Nanobody design trials against glutaredoxin

Target, glutaredoxin: METIDKIKQQIAENTILLYMKGSPKLPSCGFSSQASQALMACGEKFAYVDILQNPDIRAELPKYAQWPTFPQLWVEGELIGGCDIILEMFQKGELQPLIKEAAARNEGDAE

Starting nanobody, numbered sequentially along its chain: QVQLVESGGGLVQPGRSLRLSCAASGYTISRGTMAWYRQAPGKQRELVASINLVGRTNYADSVKGRFTISRDNGKNTVYLQMNSLKPEDTAVYYCNVMYRDYWGQGTQVTVSS

Predicted starting complex, target first:
Amino acid sequence: METIDKIKQQIAENTILLYMKGSPKLPSCGFSSQASQALMACGEKFAYVDILQNPDIRAELPKYAQWPTFPQLWVEGELIGGCDIILEMFQKGELQPLIKEAAARNEGDAE
Amino acid sequence: QVQLVESGGGLVQPGRSLRLSCAASGYTISRGTMAWYRQAPGKQRELVASINLVGRTNYADSVKGRFTISRDNGKNTVYLQMNSLKPEDTAVYYCNVMYRDYWGQGTQVTVSS
Repeated sequence: METIDKIKQQIAENTILLYMKGSPKLPSCGFSSQASQALMACGEKFAYVDILQNPDIRAELPKYAQWPTFPQLWVEGELIGGCDIILEMFQKGELQPLIKEAAARNEGDAE
Repeated sequence: QVQLVESGGGLVQPGRSLRLSCAASGYTISRGTMAWYRQAPGKQRELVASINLVGRTNYADSVKGRFTISRDNGKNTVYLQMNSLKPEDTAVYYCNVMYRDYWGQGTQVTVSS
């Protein structure tokens, strides 16, 4: 499977997906830590991909996304943004409703 | 059935302006990232501008300060305001739903004296 096909599949199969350095439990950089904390505070399950353990994805996702940095939050197949957008939306009270509505549309989908 | 229909292209003199429109049907533009691409003869298609679901915009360096992407969610329409047009802006301009591989047919923009 080509790396780009793997990326498309991950985004399609996971309603809420965070590409990050490290994991939510053990983030490897401050931006990934802040983004994952904000997303966890929204109270819905999400998938993640540790791009440090996936160097093929780390190399290809920025090209596909037209977004050069990590973390990247993808919701229902759409790129929301990186750390600065995630935190801005969180502070404005916009992130939680977006996450809650996406989870509700996919009720029963654990992927 | 997603349809993207571009309009507003034409032949204009350098320094003039055009406004492109992209009317979408079958896809709600406020839920995703909308983009304008262009392709000049003999060149690869390039990203010109994008606007994401929260309204954050990005531009190619060659058009920054001259082009503005915007949208009207009520009309489900994306716009590209192109000011101070140069011959180098001559291309077919395409509307695109980023990440979903939905494309319009394109509209020709020709900047020539």

All structures and shifts in binding described here were computed, and none was measured.

Trial 1. In the L53G+R56G variant, the binder's predicted hold on the target was far weaker. In the starting CDR2, Leu53 had rested against target Ile80 and Arg56 had formed a salt bridge with target Asp84. With glycine at both positions, the binder could not be placed reliably. Lost side chains and a looser loop were both plausible causes. The starting sequence remained the working design.

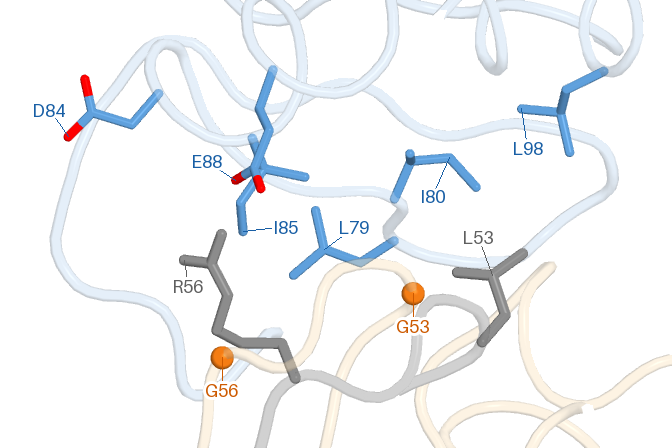
L53G+R56G near target Ile80 and Asp84, with old side chains in gray, new ones in orange and target residues in blue. Throughout, dashed lines are the polar contacts of just the one model drawn; the text goes by what most predictions agree on, which may be fewer bonds.

Trial 2. Looked at Y99W. Predicted call: greatly reduced binding. Tyr99, in the binder's CDR3, had nestled against target Tyr64, Ala65, Trp74 and Leu79 and hydrogen-bonded to the Ala65 backbone. Tryptophan gave no dependable binding arrangement. It is aromatic too, but bulkier and without the hydroxyl, which suggested a site particular about shape and polar groups. The change was dropped.

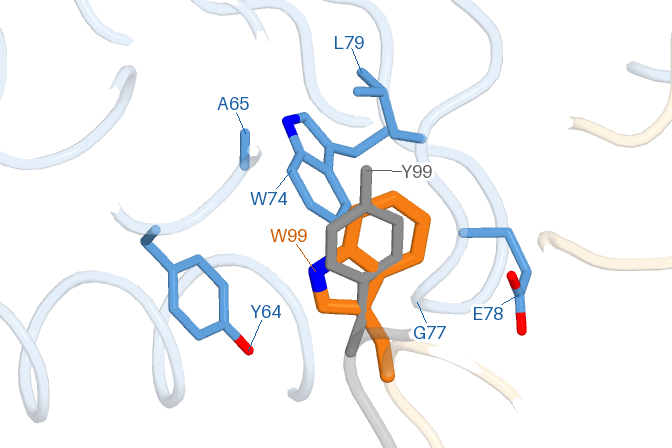
Y99W beside target Tyr64, Ala65, Trp74 and Leu79.

Trial 3. I called R56Y a predicted winner for binding the target. This CDR2 position gave up its salt bridge to target Asp84, and the tyrosine lay against target Trp67 and Ile85 instead. Elsewhere, the backbone of binder Thr33 gained a hydrogen bond to target Glu78, and binder Asn52 gained one to the backbone of target Ile80. Covering nonpolar surface, together with these bonds, apparently outweighed the lost charge pair. R56Y entered the working design.

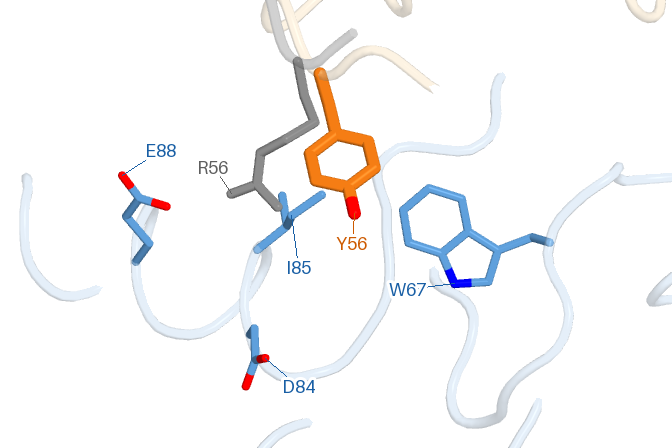
R56Y among target Trp67, Asp84 and Ile85.

Trial 4. In the R31K+M98A variant, the modelled hold on the target was much weaker. In the binder's CDR1, Lys31 only grazed target Glu78, as Arg31 had. In CDR3, Met98 had leaned on target Gln66, whereas the short alanine kept no lasting contact. That loss was the more visible explanation, although neither change was tried alone. Neither was kept.

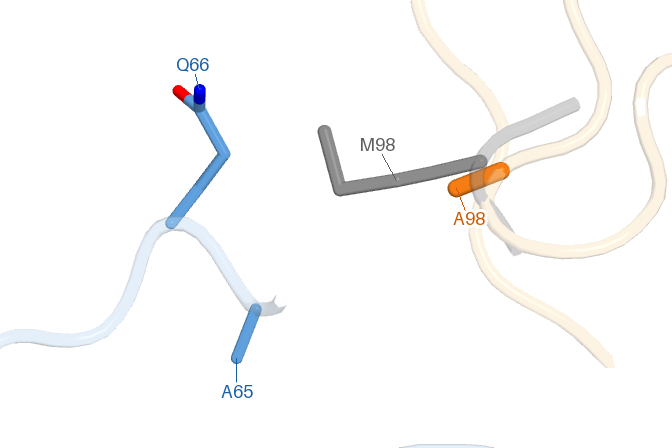
M98A near target Ala65 and Gln66.

Trial 5. Looked at L53R. Predicted call: reduced binding. The binder's Leu53 had supplied nonpolar contact with target Ile80. Arginine instead formed a salt bridge with target Glu76, but also came close to the like charge of target Arg105. Binder Val54 picked up Ile80, and binder Asn52 bonded to the backbone of target Leu79. Repulsion and the loss of leucine's fit may have outweighed those gains. Leu53 stayed.

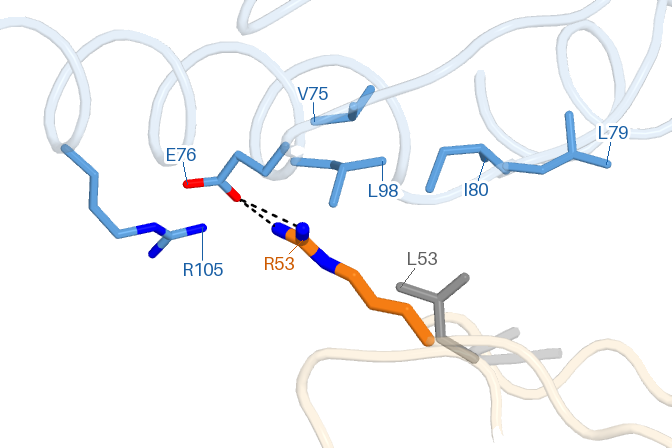
L53R with target Glu76, Ile80 and Arg105.

Trial 6. I rated R100H a winner for predicted binding. Arg100, in CDR3, had made a salt bridge with target Glu78 and a hydrogen bond to the backbone of target Glu76. Histidine simply hydrogen-bonded to Glu78, and the bond from the binder's Thr33 backbone to that glutamate disappeared. The contacts did not explain the gain, though a compact ring may cost less to hold still than a long, flexible arginine. R100H was carried forward alongside R56Y.

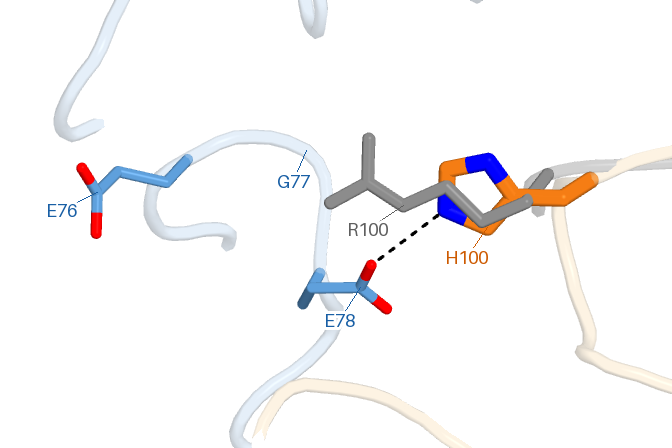
R100H next to target Glu76, Gly77 and Glu78.

Trial 7. With R31W+M98Y, the binder's computed hold was far weaker. Arg31 in CDR1 had only brushed target Glu78, while Met98 in CDR3 had sat against target Gln66. With aromatic rings at both positions, no trustworthy complex emerged. Either ring might have been too bulky or rigid for its place, and the pair could not show which. The working design was unchanged.

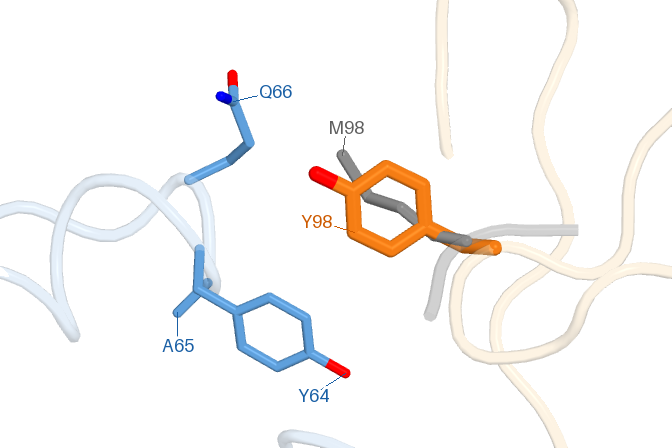
M98Y near target Tyr64, Ala65 and Gln66.

Trial 8. Looked at N52I+L53I. Predicted call: enhanced binding. In CDR2, position 52 traded asparagine's hydrogen bond to the backbone of target Ile80 for nonpolar contact with target Trp67. Leu53 had touched target Glu78 and Ile80, and Ile53 kept only Glu78. Binder Tyr27 regained a hydrogen bond to Glu78 and binder Val54 regained contact with target Ile85, both seen in the starting design. The loop may have settled better against the target, but the credit belonged to the pair. Both changes joined the working design.

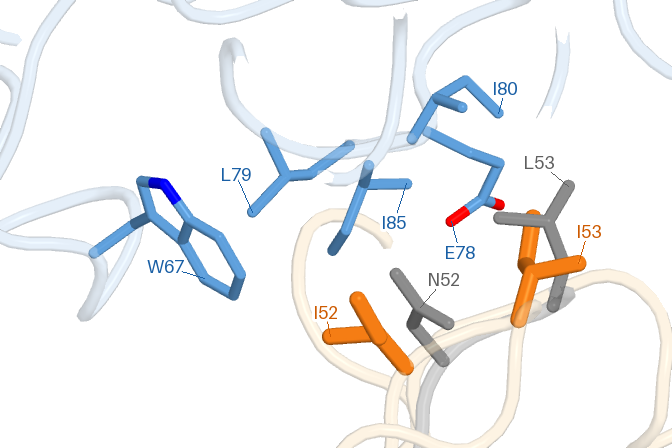
N52I+L53I with target Trp67, Glu78, Ile80 and Ile85.

Trial 9. I judged I52V+Y99R a heavy loser for predicted binding. Valine shortened the CDR2 side chain that had reached target Trp67. Arginine put a flexible, charged group where binder Tyr99 had met the largely nonpolar surface of target Tyr64, Ala65, Trp74 and Leu79. The binder found no convincing position. Since replacing Tyr99 alone had already been costly, I suspected the arginine, without being able to clear the valine. Both were discarded.

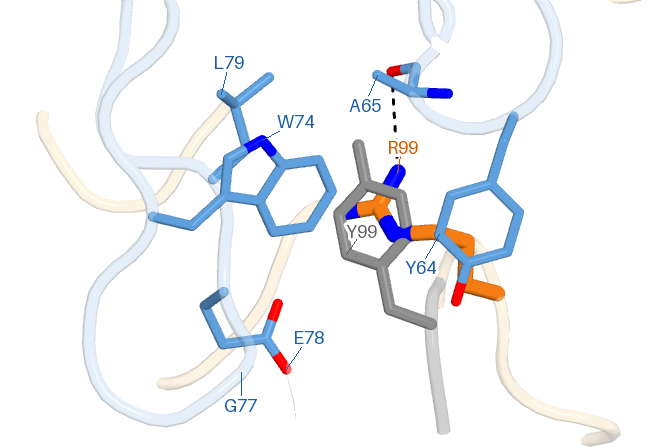
Y99R facing target Tyr64, Ala65, Trp74 and Leu79.

Trial 10. In the Y56L+Y99N variant, the expected hold on the target was much weaker. Binder Tyr56 had lain against target Trp67, and binder Tyr99 had filled the site by target Trp74 while bonding to the Ala65 backbone. Without these rings, the complex could not be modelled with confidence. Asparagine was probably too short and polar to stand in for Tyr99, and leucine's own effect remained unknown. Both tyrosines stayed.

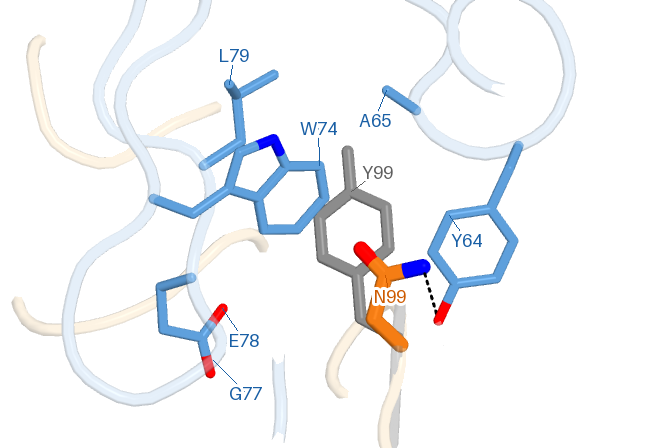
Y99N near target Tyr64, Ala65, Trp74 and Leu79.

Trial 11. Looked at G32R. Predicted call: reduced binding. Gly32, in CDR1, had made only glancing contact with target Glu78. Arginine formed a salt bridge there, and binder Thr33 bonded to the same glutamate through its backbone and side chain. However, binder Tyr27 lost its bond to Glu78, binder Val54 left target Ile85, and binder Arg31 came near the positive target Arg105. The new bridge seemed to come at the price of a less favorable arrangement overall. The change was not kept.

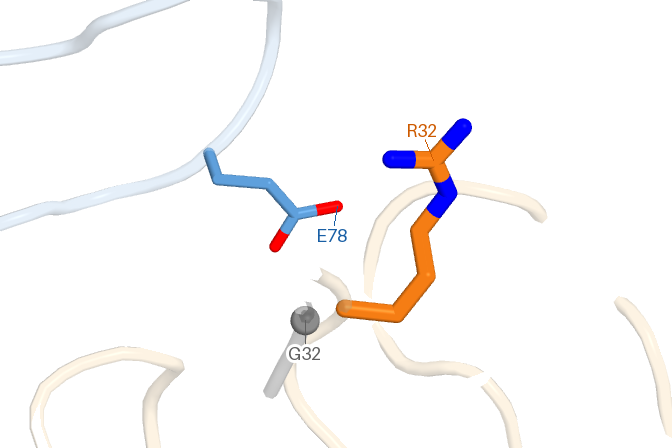
G32R beside target Glu78.

Trial 12. I called I52F+Y56R a predicted winner for binding. In CDR2, Phe52 kept isoleucine's contact with target Trp67 and extended to target Leu79. Arg56 lay against Trp67, as the tyrosine had, and restored the salt bridge to target Asp84. Binder Asn58 also gained a hydrogen bond to the backbone of target Gln66. Arginine had done worse than tyrosine in trial 3, so its value may have depended on its neighbors, or phenylalanine may have driven the gain. Both changes entered the working design.

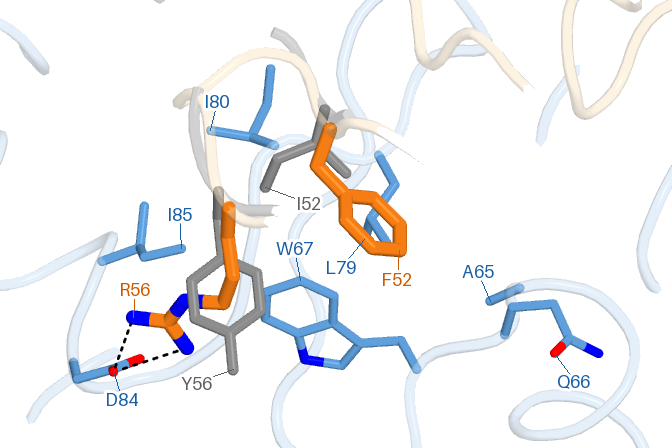
I52F+Y56R with target Gln66, Trp67, Leu79 and Asp84.

Trial 13. In the F52S+Y99W variant, the binder's predicted hold was far weaker. Binder Ser52 lost target Trp67 and scarcely reached Leu79. Binder Trp99 kept tyrosine's nonpolar partners and added target Glu78, but its hydrogen bond went to the backbone of target Tyr64 instead of Ala65. Binder Thr33 gained bonds to Glu78 and binder Ile53 touched target Ile80, while the binder's Tyr27, Val54 and Asn58 lost their contacts. Either the missing Phe52 ring or a shift to accommodate tryptophan could have been responsible. The pair was rejected.

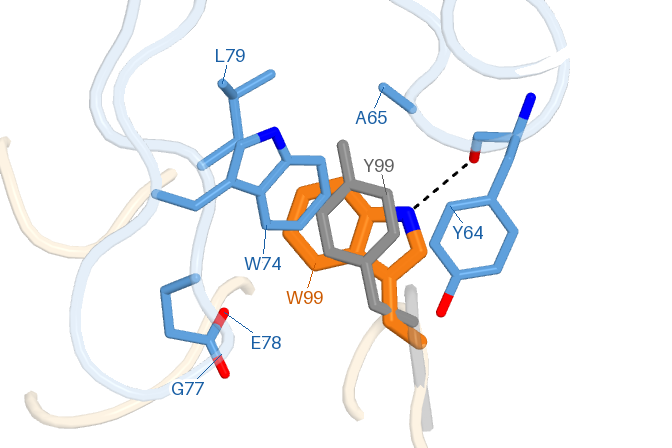
Y99W with target Tyr64, Ala65, Trp74, Glu78 and Leu79.

Trial 14. Looked at Y27M+Y99Q. Predicted call: sharply reduced binding. In CDR1, methionine could not replace Tyr27's hydrogen bond to target Glu78 and made no persistent contact. In CDR3, Gln99 still touched target Tyr64 and Trp74 but lost Ala65 and Leu79, and its hydrogen bond moved to the Tyr64 backbone. Binder Asn58 also lost its bond to target Gln66. Glutamine appeared to fill the site incompletely, though the cost could not be divided between the changes. Neither was adopted.

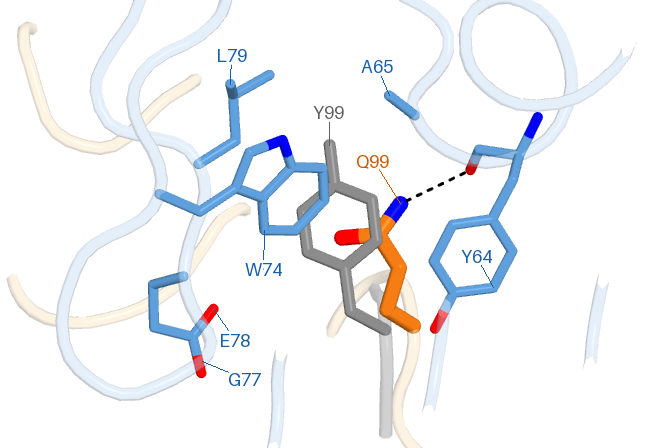
Y99Q near target Tyr64, Ala65, Trp74 and Leu79.

Trial 15. I marked Y99V a major loser for predicted binding. No reliable complex was obtained. Valine is nonpolar, but it was probably too short to span target Tyr64, Ala65, Trp74 and Leu79 as the binder's tyrosine had, and its side chain offers no hydrogen bond to the Ala65 backbone. Hydrophobicity alone seemed insufficient here. Tyr99 was retained.

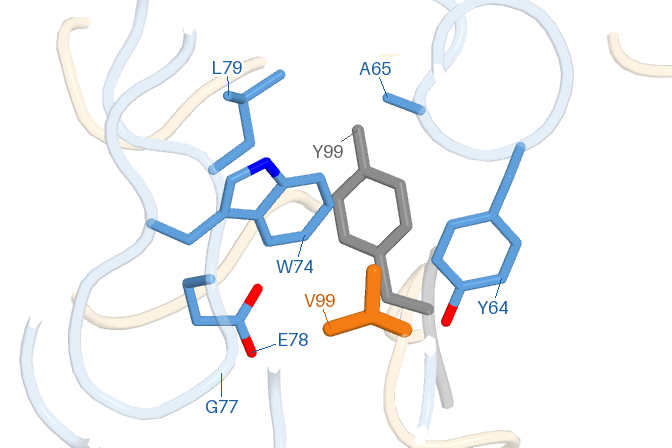
Y99V facing target Tyr64, Ala65, Trp74 and Leu79.

Trial 16. In the N58E variant, the modelled hold on the target was weaker. Asn58, in CDR2, had hydrogen-bonded to the backbone of target Gln66, whereas glutamate made no sustained contact. An amide can donate a hydrogen bond and a carboxylate cannot, which would explain the loss if the partner was the backbone carbonyl. Asn58 stayed.

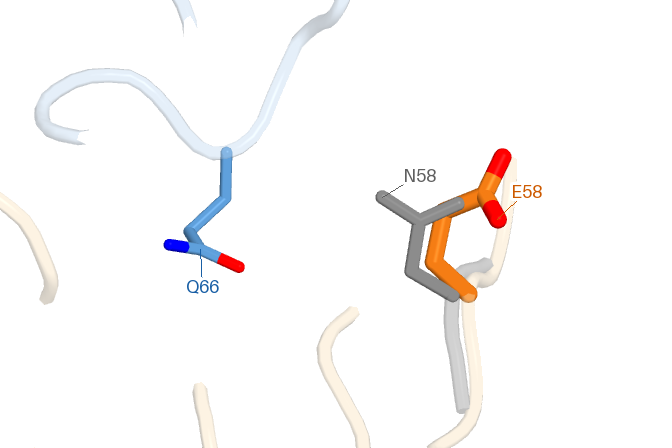
N58E beside target Gln66.

The best design overall was the working design from trial 12, which differed from the start by N52F+L53I+R100H, position 56 having returned to arginine. Its interface was modelled with confidence, and it was predicted to bind far better than the starting nanobody.

Final sequence: QVQLVESGGGLVQPGRSLRLSCAASGYTISRGTMAWYRQAPGKQRELVASIFIVGRTNYADSVKGRFTISRDNGKNTVYLQMNSLKPEDTAVYYCNVMYHDYWGQGTQVTVSS

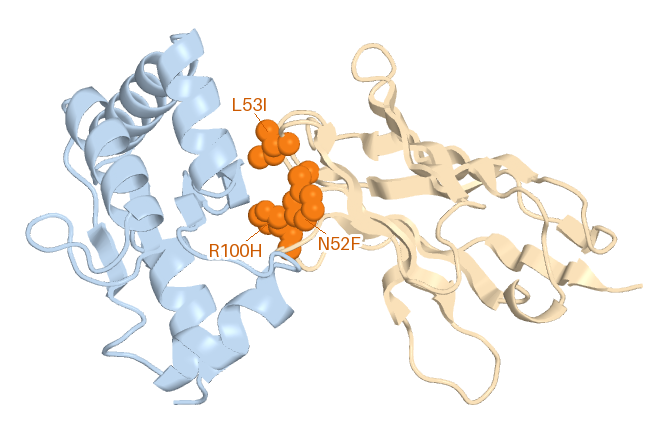
The whole final complex, with the target in pale blue, the binder in pale orange and the side chains that differ from the start as orange spheres.

Against this target, the predictions most consistently favored tyrosine at binder position 99, set against target Tyr64, Ala65, Trp74 and Leu79 and bonded to the Ala65 backbone. Every variant that replaced it did far worse, including tryptophan and valine tried alone.

In the binder's CDR2, they favored a large nonpolar group at 52, finally a phenylalanine spanning target Trp67 and Leu79, followed by the aliphatic Ile53 and by Val54 against target Ile85. Position 56 suited a side chain able to lie along Trp67, either tyrosine or, beside Phe52, an arginine that also reached target Asp84. Several of these preferences came from paired changes and were less certain individually.

Around that core, the favored design met target Glu78 with hydrogen bonds from binder Tyr27 and His100. It engaged target Gln66 through the amide of binder Asn58, the side chain of Met98 and the untested framework residue Leu47.

The predictions argued against arginine at binder positions 32 and 53, where new salt bridges came with a positive charge near target Arg105, and against glutamate at 58. They also disfavored the paired changes that stripped CDR2 side chains down to glycine or serine, or that replaced Arg31 and Met98 together.